# Minibinder variants against a MarR-type helix-turn-helix protein

The target was an HTH MarR-type domain-containing protein, from a family best known for DNA-binding transcription regulators. The binding site was a mostly helical surface, together with a nearby loop rich in positive charge.

Target sequence: MTDDLNATGALALPSTKRSVPIALIRAREKVMGPIREMLSDCGITEQQWRILRVLEEFGPQDASSLAERACLLLPSQTRIVQTLLEKGLVTRQADETDRRKQTVAITEAGQAIIHDKLDQAQAIATRIEEVIGKDRLAELLDILEDFQKL

Starting sequence of the 94-residue minibinder: MQFLEKLEVEFKGKKYPVNLYWEAEEEYYFFLADANYYEFSMKEWMQFMEVIYSLIKETFDRRGLNLEEYIVVFGVAKGKLFVVVWDKEDQDKY

The two are predicted to dock like this:
Amino acid sequence: MTDDLNATGALALPSTKRSVPIALIRAREKVMGPIREMLSDCGITEQQWRILRVLEEFGPQDASSLAERACLLLPSQTRIVQTLLEKGLVTRQADETDRRKQTVAITEAGQAIIHDKLDQAQAIATRIEEVIGKDRLAELLDILEDFQKL
Amino acid sequence: MQFLEKLEVEFKGKKYPVNLYWEAEEEYYFFLADANYYEFSMKEWMQFMEVIYSLIKETFDRRGLNLEEYIVVFGVAKGKLFVVVWDKEDQDKY
């Protein structure tokens, strides 16, 4: 017979070690530290890196799609794209007569930044897989995607 | 992001709400117009953008801010016009 009776209903927050919000903060810092170190010598912020990665992977994107895929607020995306345009790392592709069709695309210079960091980015990804395990990592990624339902 | 003010413009007999926000962490102003750009011809779109720019100028003047010290970038998302405005001195922070 299990004794699960509690006069107050036993409503308590999880330990900080088992709190989803806190665990995600901790995990993010462990994952992002190596990324920031990788970027430290090329003058690219992690948010700029995310935009370049999205554009390289998916090709040209409009503002909404780019913000969503890069996990940025739309105004943040707009400001960062302006900086990347000034650095020559991205360009706008638009018909001069129809701004509704404007997209952002990565340039050869932007691609060179990704290419120059490819080995380091792959090593970071490999280390995560080694620590977590391939199958557990796949399951974790599915679980993290399910957070979009919240 | 902090809502600051509900603004409005009139263009070709119709009134369009424009909401103004401030983002304290990244220090920008964000104007969001309730106007679907698919409703406009290219000429009307260009004229509407000029009306919005005038609203921004008037808003900054009223708040004691000199728009010439700021970068102004127009964009479209989900068919609606938005504008992001930030201090020129902060351009390289992001």

All structures and effects on binding here were computed predictions, not measurements.

In the starting model, the binder's strands lay against the target's helix running from Leu74 to Glu86. Binder residues Tyr28, Phe30 and Val84 gathered around the target's Pro75, while Val73, Ala77, Phe82 and Trp86 covered neighboring parts of that helix. Binder loops reached the target's Ser76, Glu86 and Arg100, among others. Each mutant was made from the best design so far, called the working design, and compared with it.

Mutant 1. Q91D left predicted binding about the same. In a loop near the binder's C-terminus, Gln91 had hydrogen-bonded to the target's Thr83 and Glu86. Aspartate gave up those bonds and put a negative charge near Glu86, although a similar repulsion from the binder's Asp92 disappeared. That relief may have offset the loss. The working design kept Gln91.

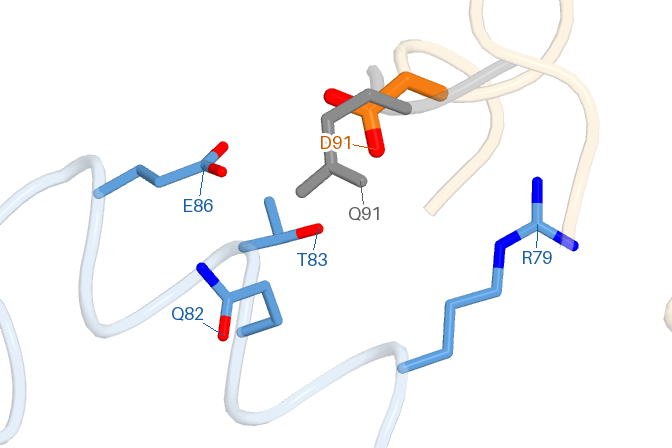
Q91D, with the old side chain in gray, the new one in orange, and target residues Arg79, Gln82, Thr83 and Glu86 in blue. The close-ups each come from a single predicted structure, whose polar contacts are dashed; the text counts only contacts that most of the models share.

Mutant 2. F30G was computed to be strongly unfavorable. Phe30, on the binder's third strand, had rested against the target's Pro75, and with glycine there the binder could not be placed reliably. Glycine offers no side chain to cover a proline and tends to destabilize strands, so both contact and fold may have suffered.

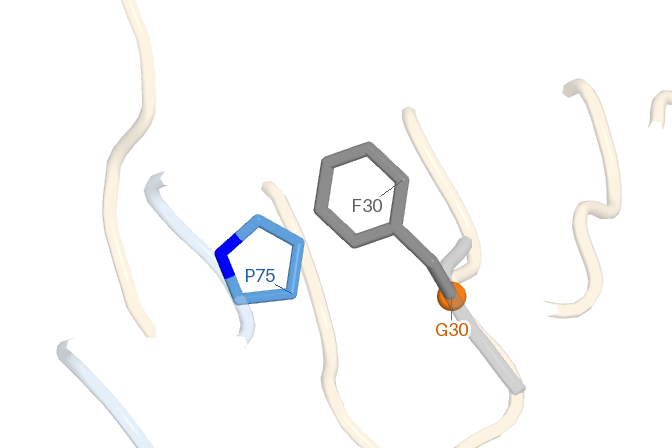
F30G overlaid on the earlier design's pose, beside target Pro75.

Mutant 3. E26F was computed to be favorable. The binder's loop residue Glu26 had hydrogen-bonded to the target's Ser76. Phenylalanine instead settled against Gln47, Leu72, Ser76 and Ile80 of the target, preserving the backbone hydrogen bond to Arg79. The binder's Tyr28 also gained packing and a hydrogen bond with Ser76. A ring probably suited this partly hydrophobic patch better than a carboxylate, and E26F entered the working design.

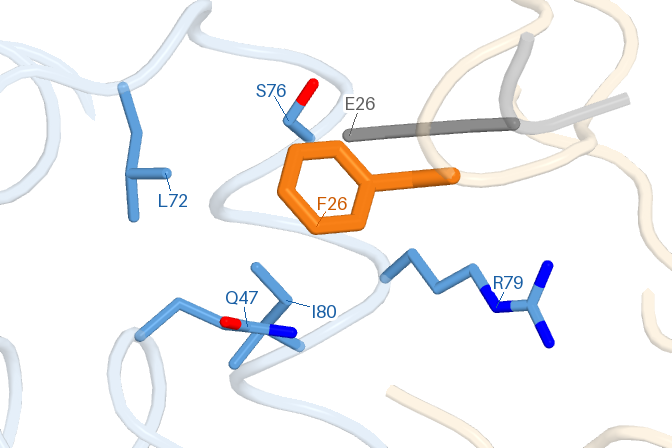
E26F among target residues Gln47, Leu72, Ser76, Arg79 and Ile80.

Mutant 4. For F30I+Y37W, the computed effect was strongly unfavorable. Ile30 still met the target's Pro75, and Trp37, in a binder loop, retained tyrosine's packing and backbone hydrogen bond with the target's Arg100. Elsewhere, the binder's Trp45 came away from Arg100, and its Gln91 stopped leaning on Glu86. The bulkier Trp37 might have disturbed the fit around Arg100, but this pair alone could not separate the two mutations.

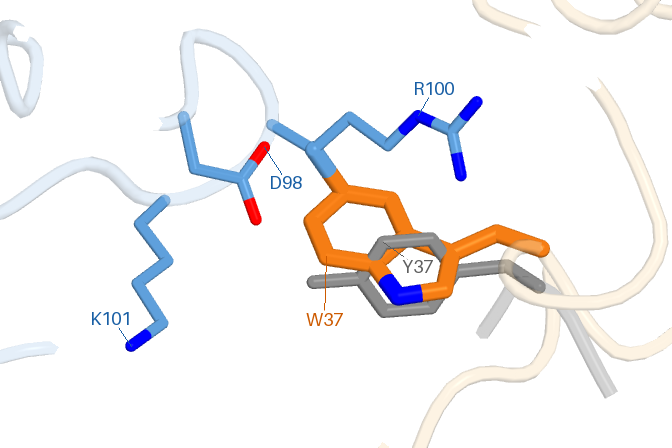
Y37W with target residues Asp98, Arg100 and Lys101.

Mutant 5. Q91L came out as unfavorable in the prediction. Leucine kept the backbone hydrogen bond to the target's Thr83 and still lay against Glu86, but its nonpolar side chain could bond to neither. Lost hydrogen bonds were an incomplete explanation, since aspartate had shed them at no apparent cost in the starting design. Perhaps these surroundings simply preferred a polar residue.

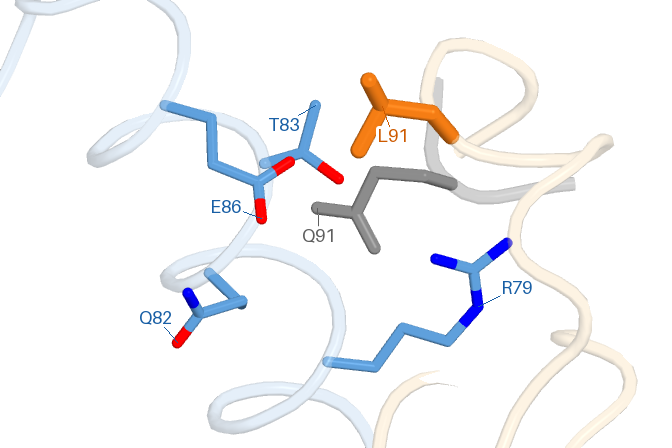
Q91L near target residues Arg79, Gln82, Thr83 and Glu86.

Mutant 6. D92E was computed to be roughly neutral. Asp92, in the binder's terminal loop, had sat near the like-charged Glu86 of the target, whereas the longer glutamate only grazed Thr83. Easing that repulsion brought no clear predicted benefit, so Asp92 stayed.

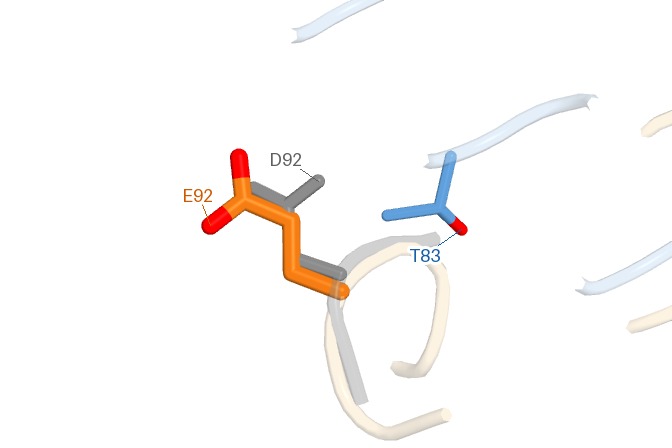
D92E beside target Thr83.

Mutant 7. The prediction for W45L was strongly unfavorable. Trp45, on the binder's first helix, had lain against the target's Arg100, and the leucine mutant had no dependable binding arrangement. A broad aromatic face is a good partner for arginine's flat, charged group. Leucine probably could not replace that surface, or any support the ring gave the binder's own fold.

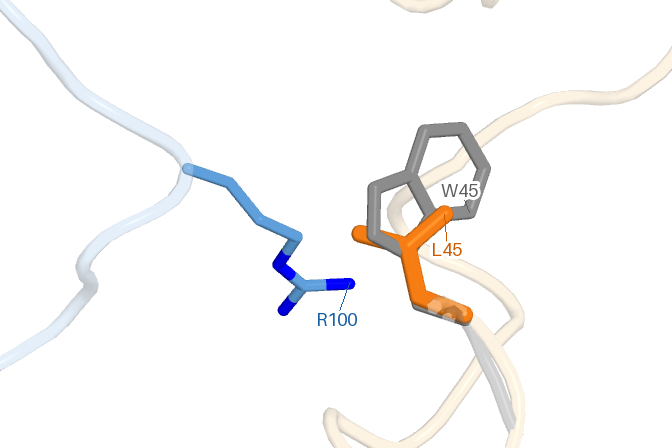
W45L superimposed on the earlier design's pose, with target Arg100.

Mutant 8. M46D was computed to be favorable. Met46, on the same binder helix, had made no lasting contact with the target, while aspartate formed a salt bridge with its Arg99. The binder's Met42 also came against Arg99, and its Tyr37 against Lys101. A complementary charge seemed to help seat this basic target loop. The working design now carried E26F+M46D.

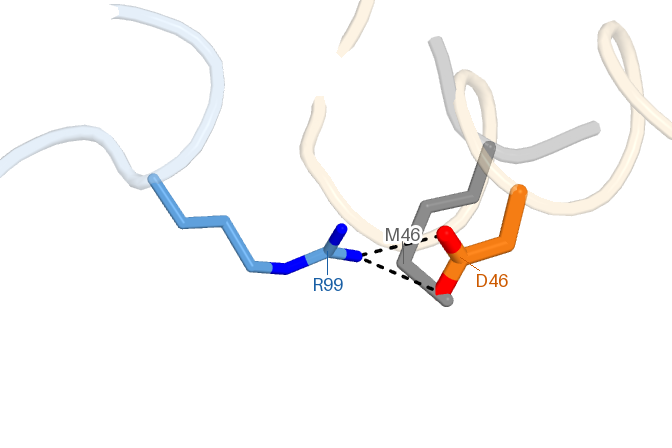
M46D next to target Arg99.

Mutant 9. K93E had an unfavorable computed effect. Both lysine and glutamate at this position in the binder's terminal loop only brushed the target's Thr45, so the contacts did not explain the result. Reversing the charge within an already acidic stretch of the binder was one possible cause.

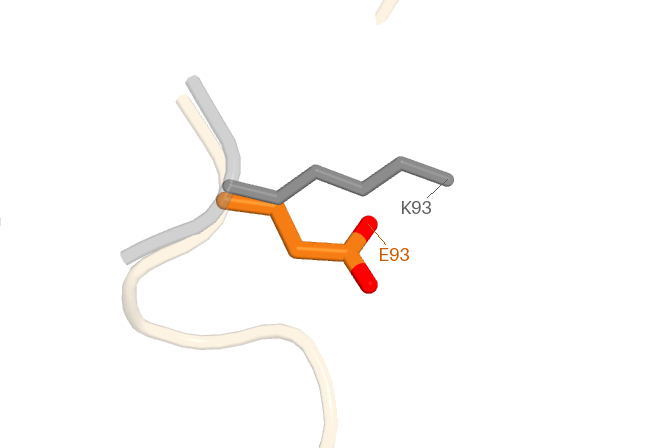
K93E, with no target residue close enough to be drawn.

Mutant 10. Together, Y28F+D92L were computed to be unfavorable. Without its hydroxyl, residue 28 on the third strand lost its hydrogen bonds to the target's Ser76, though the ring touched Pro75, Ser76 and Arg79. Leu92 gained packing against the target's Thr83 and Lys87. Backbone hydrogen bonds also shifted: the target's Arg79 lost those from binder residues Phe26 and Glu27 and gained one from Gln91. The added packing apparently did not cover the losses, but neither mutation could be singled out.

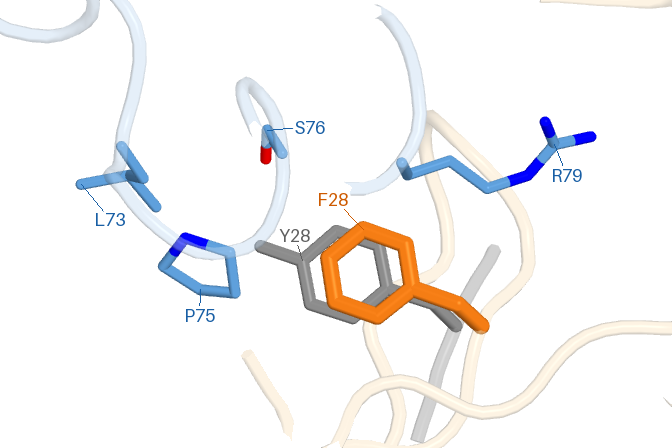
Y28F with target residues Leu73, Pro75, Ser76 and Arg79.

Mutant 11. K93Y was predicted to be unfavorable. Tyrosine, like lysine, scarcely reached the target's Thr45, and the binder's nearby Gln91 lost its backbone hydrogen bond to Thr83 and its packing against Glu86. With both an acidic and an aromatic replacement faring worse, Lys93 may have helped indirectly, by maintaining the shape of its loop.

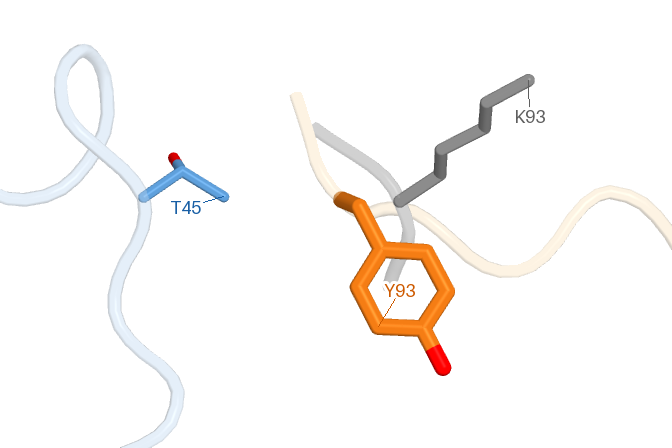
K93Y beside target Thr45.

Mutant 12. Y28L+A77T made little computed difference. Leu28 gave up the hydrogen bonds to the target's Ser76 but rested against Pro75 and Arg79. On the fourth strand, Thr77 kept alanine's contact with the target's Leu74 and added a hydrogen bond to Ser64. A gain at one site may have balanced a loss at the other, or both may have mattered little. Neither mutation was carried forward.

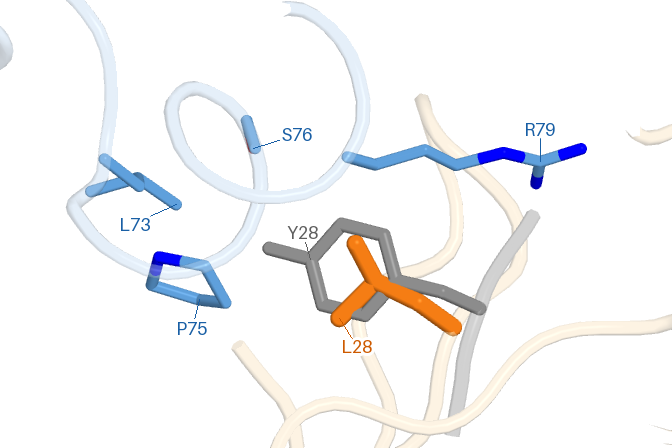
Y28L near target residues Leu73, Pro75, Ser76 and Arg79.

Mutant 13. F26V+A77R was computed to be strongly unfavorable. The smaller Val26 still touched the target's Ser76 and Ile80 but no longer reached Gln47 or Leu72. Arg77 placed a long, charged side chain against the target's hydrophobic Leu74, and binder residues Tyr37 and Phe40 each lost a contact with the basic loop. Either an underfilled patch at 26 or crowding at 77 could have contributed.

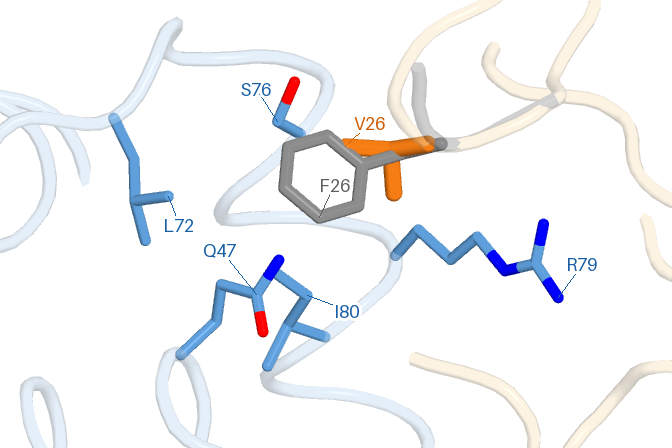
F26V among target residues Gln47, Leu72, Ser76, Arg79 and Ile80.

Mutant 14. With F30Q, the computed change was unfavorable. Glutamine stayed in contact with the target's Pro75, and the binder's Phe82 now touched that proline too. A flexible, polar amide was probably a poorer cover for the proline ring than a flat aromatic face.

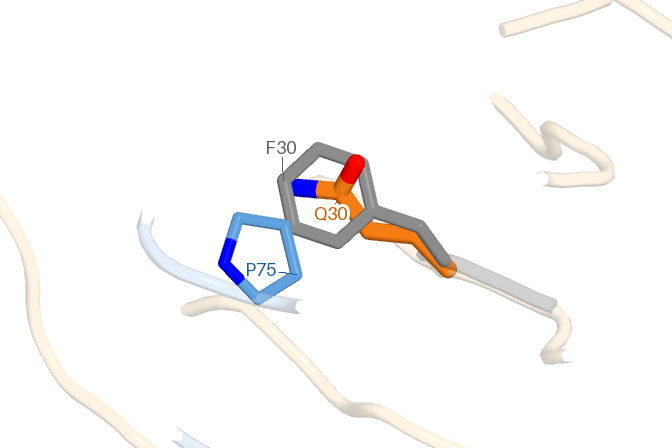
F30Q beside target Pro75.

Mutant 15. F30I on its own was computed to be unfavorable. Isoleucine also met the target's Pro75, but the binder's Ala77 lost contact with Leu74, and its Tyr37 with Lys101. Alongside glycine and glutamine, this suggested that position 30 needed phenylalanine's shape as well as its hydrophobicity. The larger drop in mutant 4 hinted at an added cost from Y37W, although the working design had changed in between.

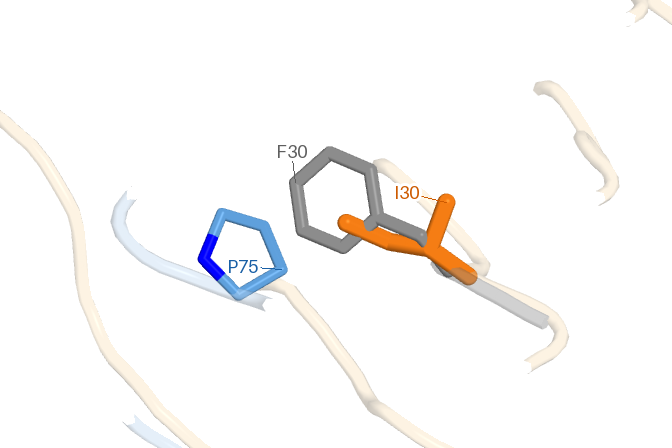
F30I next to target Pro75.

Mutant 16. The pair Y37V+F82Y was computed to be favorable. On the fifth strand, Tyr82 preserved the ring's packing against the target's Leu74 and Thr78 and added a hydrogen bond to Thr78. Val37 held on to the backbone hydrogen bond with the target's Arg100, while the binder's Tyr38 took over the packing against Arg100 and Lys101. The new bond, the rearranged loop or both may have helped, and both mutations joined the working design.

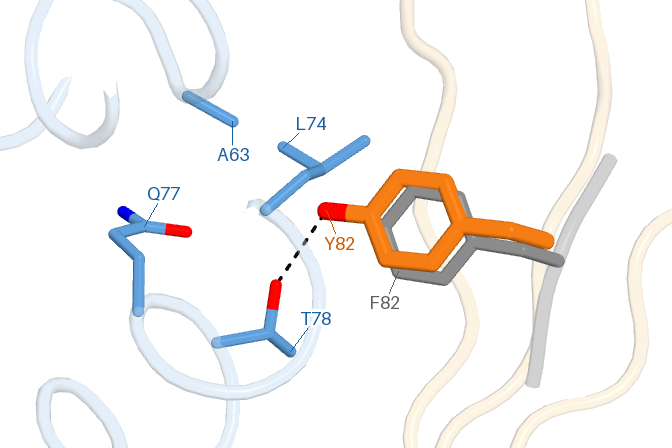
F82Y with target residues Ala63, Leu74, Gln77 and Thr78.

Mutant 17. W45E+V73I was strongly unfavorable in the prediction. Glu45 exchanged tryptophan's packing for a salt bridge with the target's Arg100, and the binder's Tyr38 lost touch with Lys101. Ile73, on the fourth strand, met the target's Thr78 and Gln82 just as valine had. Given the result for W45L, losing the aromatic ring was the likelier cause, though a cost from V73I could not be excluded.

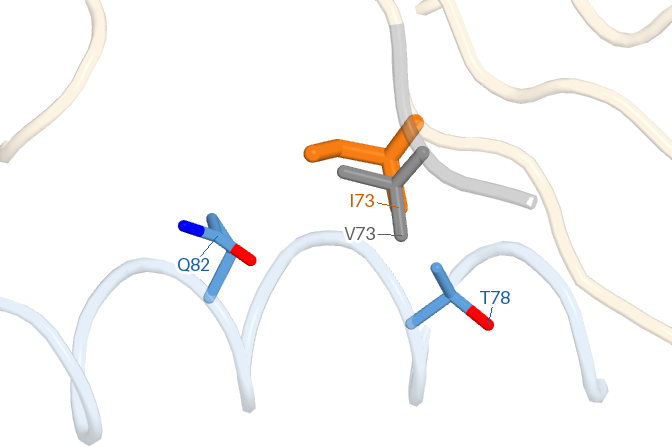
V73I beside target residues Thr78 and Gln82.

The best design overall was mutant 16, which carried E26F+Y37V+M46D+F82Y. Its predicted binding was far more favorable than that of the start, and its interface was modelled with confidence.

Final sequence: MQFLEKLEVEFKGKKYPVNLYWEAEFEYYFFLADANVYEFSMKEWDQFMEVIYSLIKETFDRRGLNLEEYIVVFGVAKGKLYVVVWDKEDQDKY

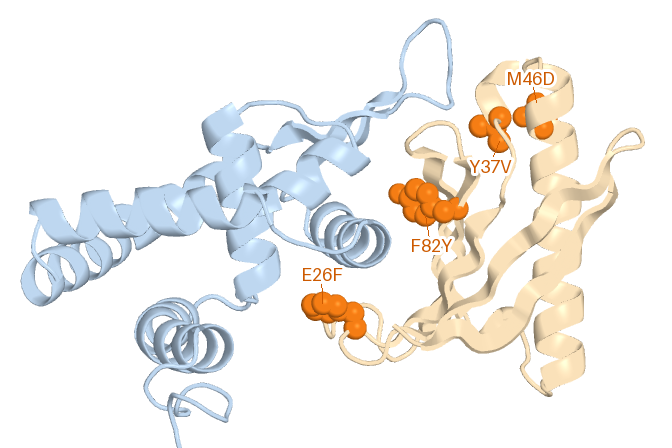
The whole final complex, with the target in pale blue, the binder in pale orange, and side chains that differ from the start as orange spheres.

On the target's helical surface, the predictions favored aromatic side chains: binder Phe30 against Pro75, and Phe26 in the patch formed by Gln47, Ser76 and Ile80. The binder's Tyr28 and Tyr82 combined packing with hydrogen bonds to Ser76 and Thr78, respectively, though neither position was changed alone. Its Val73, Ala77, Val84 and Trp86 completed the sheet's contact with the helix.

At the target's basic loop, the predictions favored a tryptophan at binder position 45 against Arg100 and an aspartate at 46 paired with Arg99. Valine at 37, tested alongside Tyr82, was enough to keep a backbone hydrogen bond to Arg100. In the binder's terminal loop, they preferred a polar residue at 91 and lysine at 93, and accepted either acid at 92.

The changes to avoid, by these predictions, were removing the rings at 30 or 45, putting leucine at 91, and replacing Lys93 with glutamate or tyrosine. Valine at 26, tryptophan at 37, arginine at 77 and Y28F+D92L were also suspect, on the evidence of paired mutations only. An acid facing the basic loop was computed to help where it added a contact, but the mutant that traded an aromatic contact for a salt bridge fared far worse.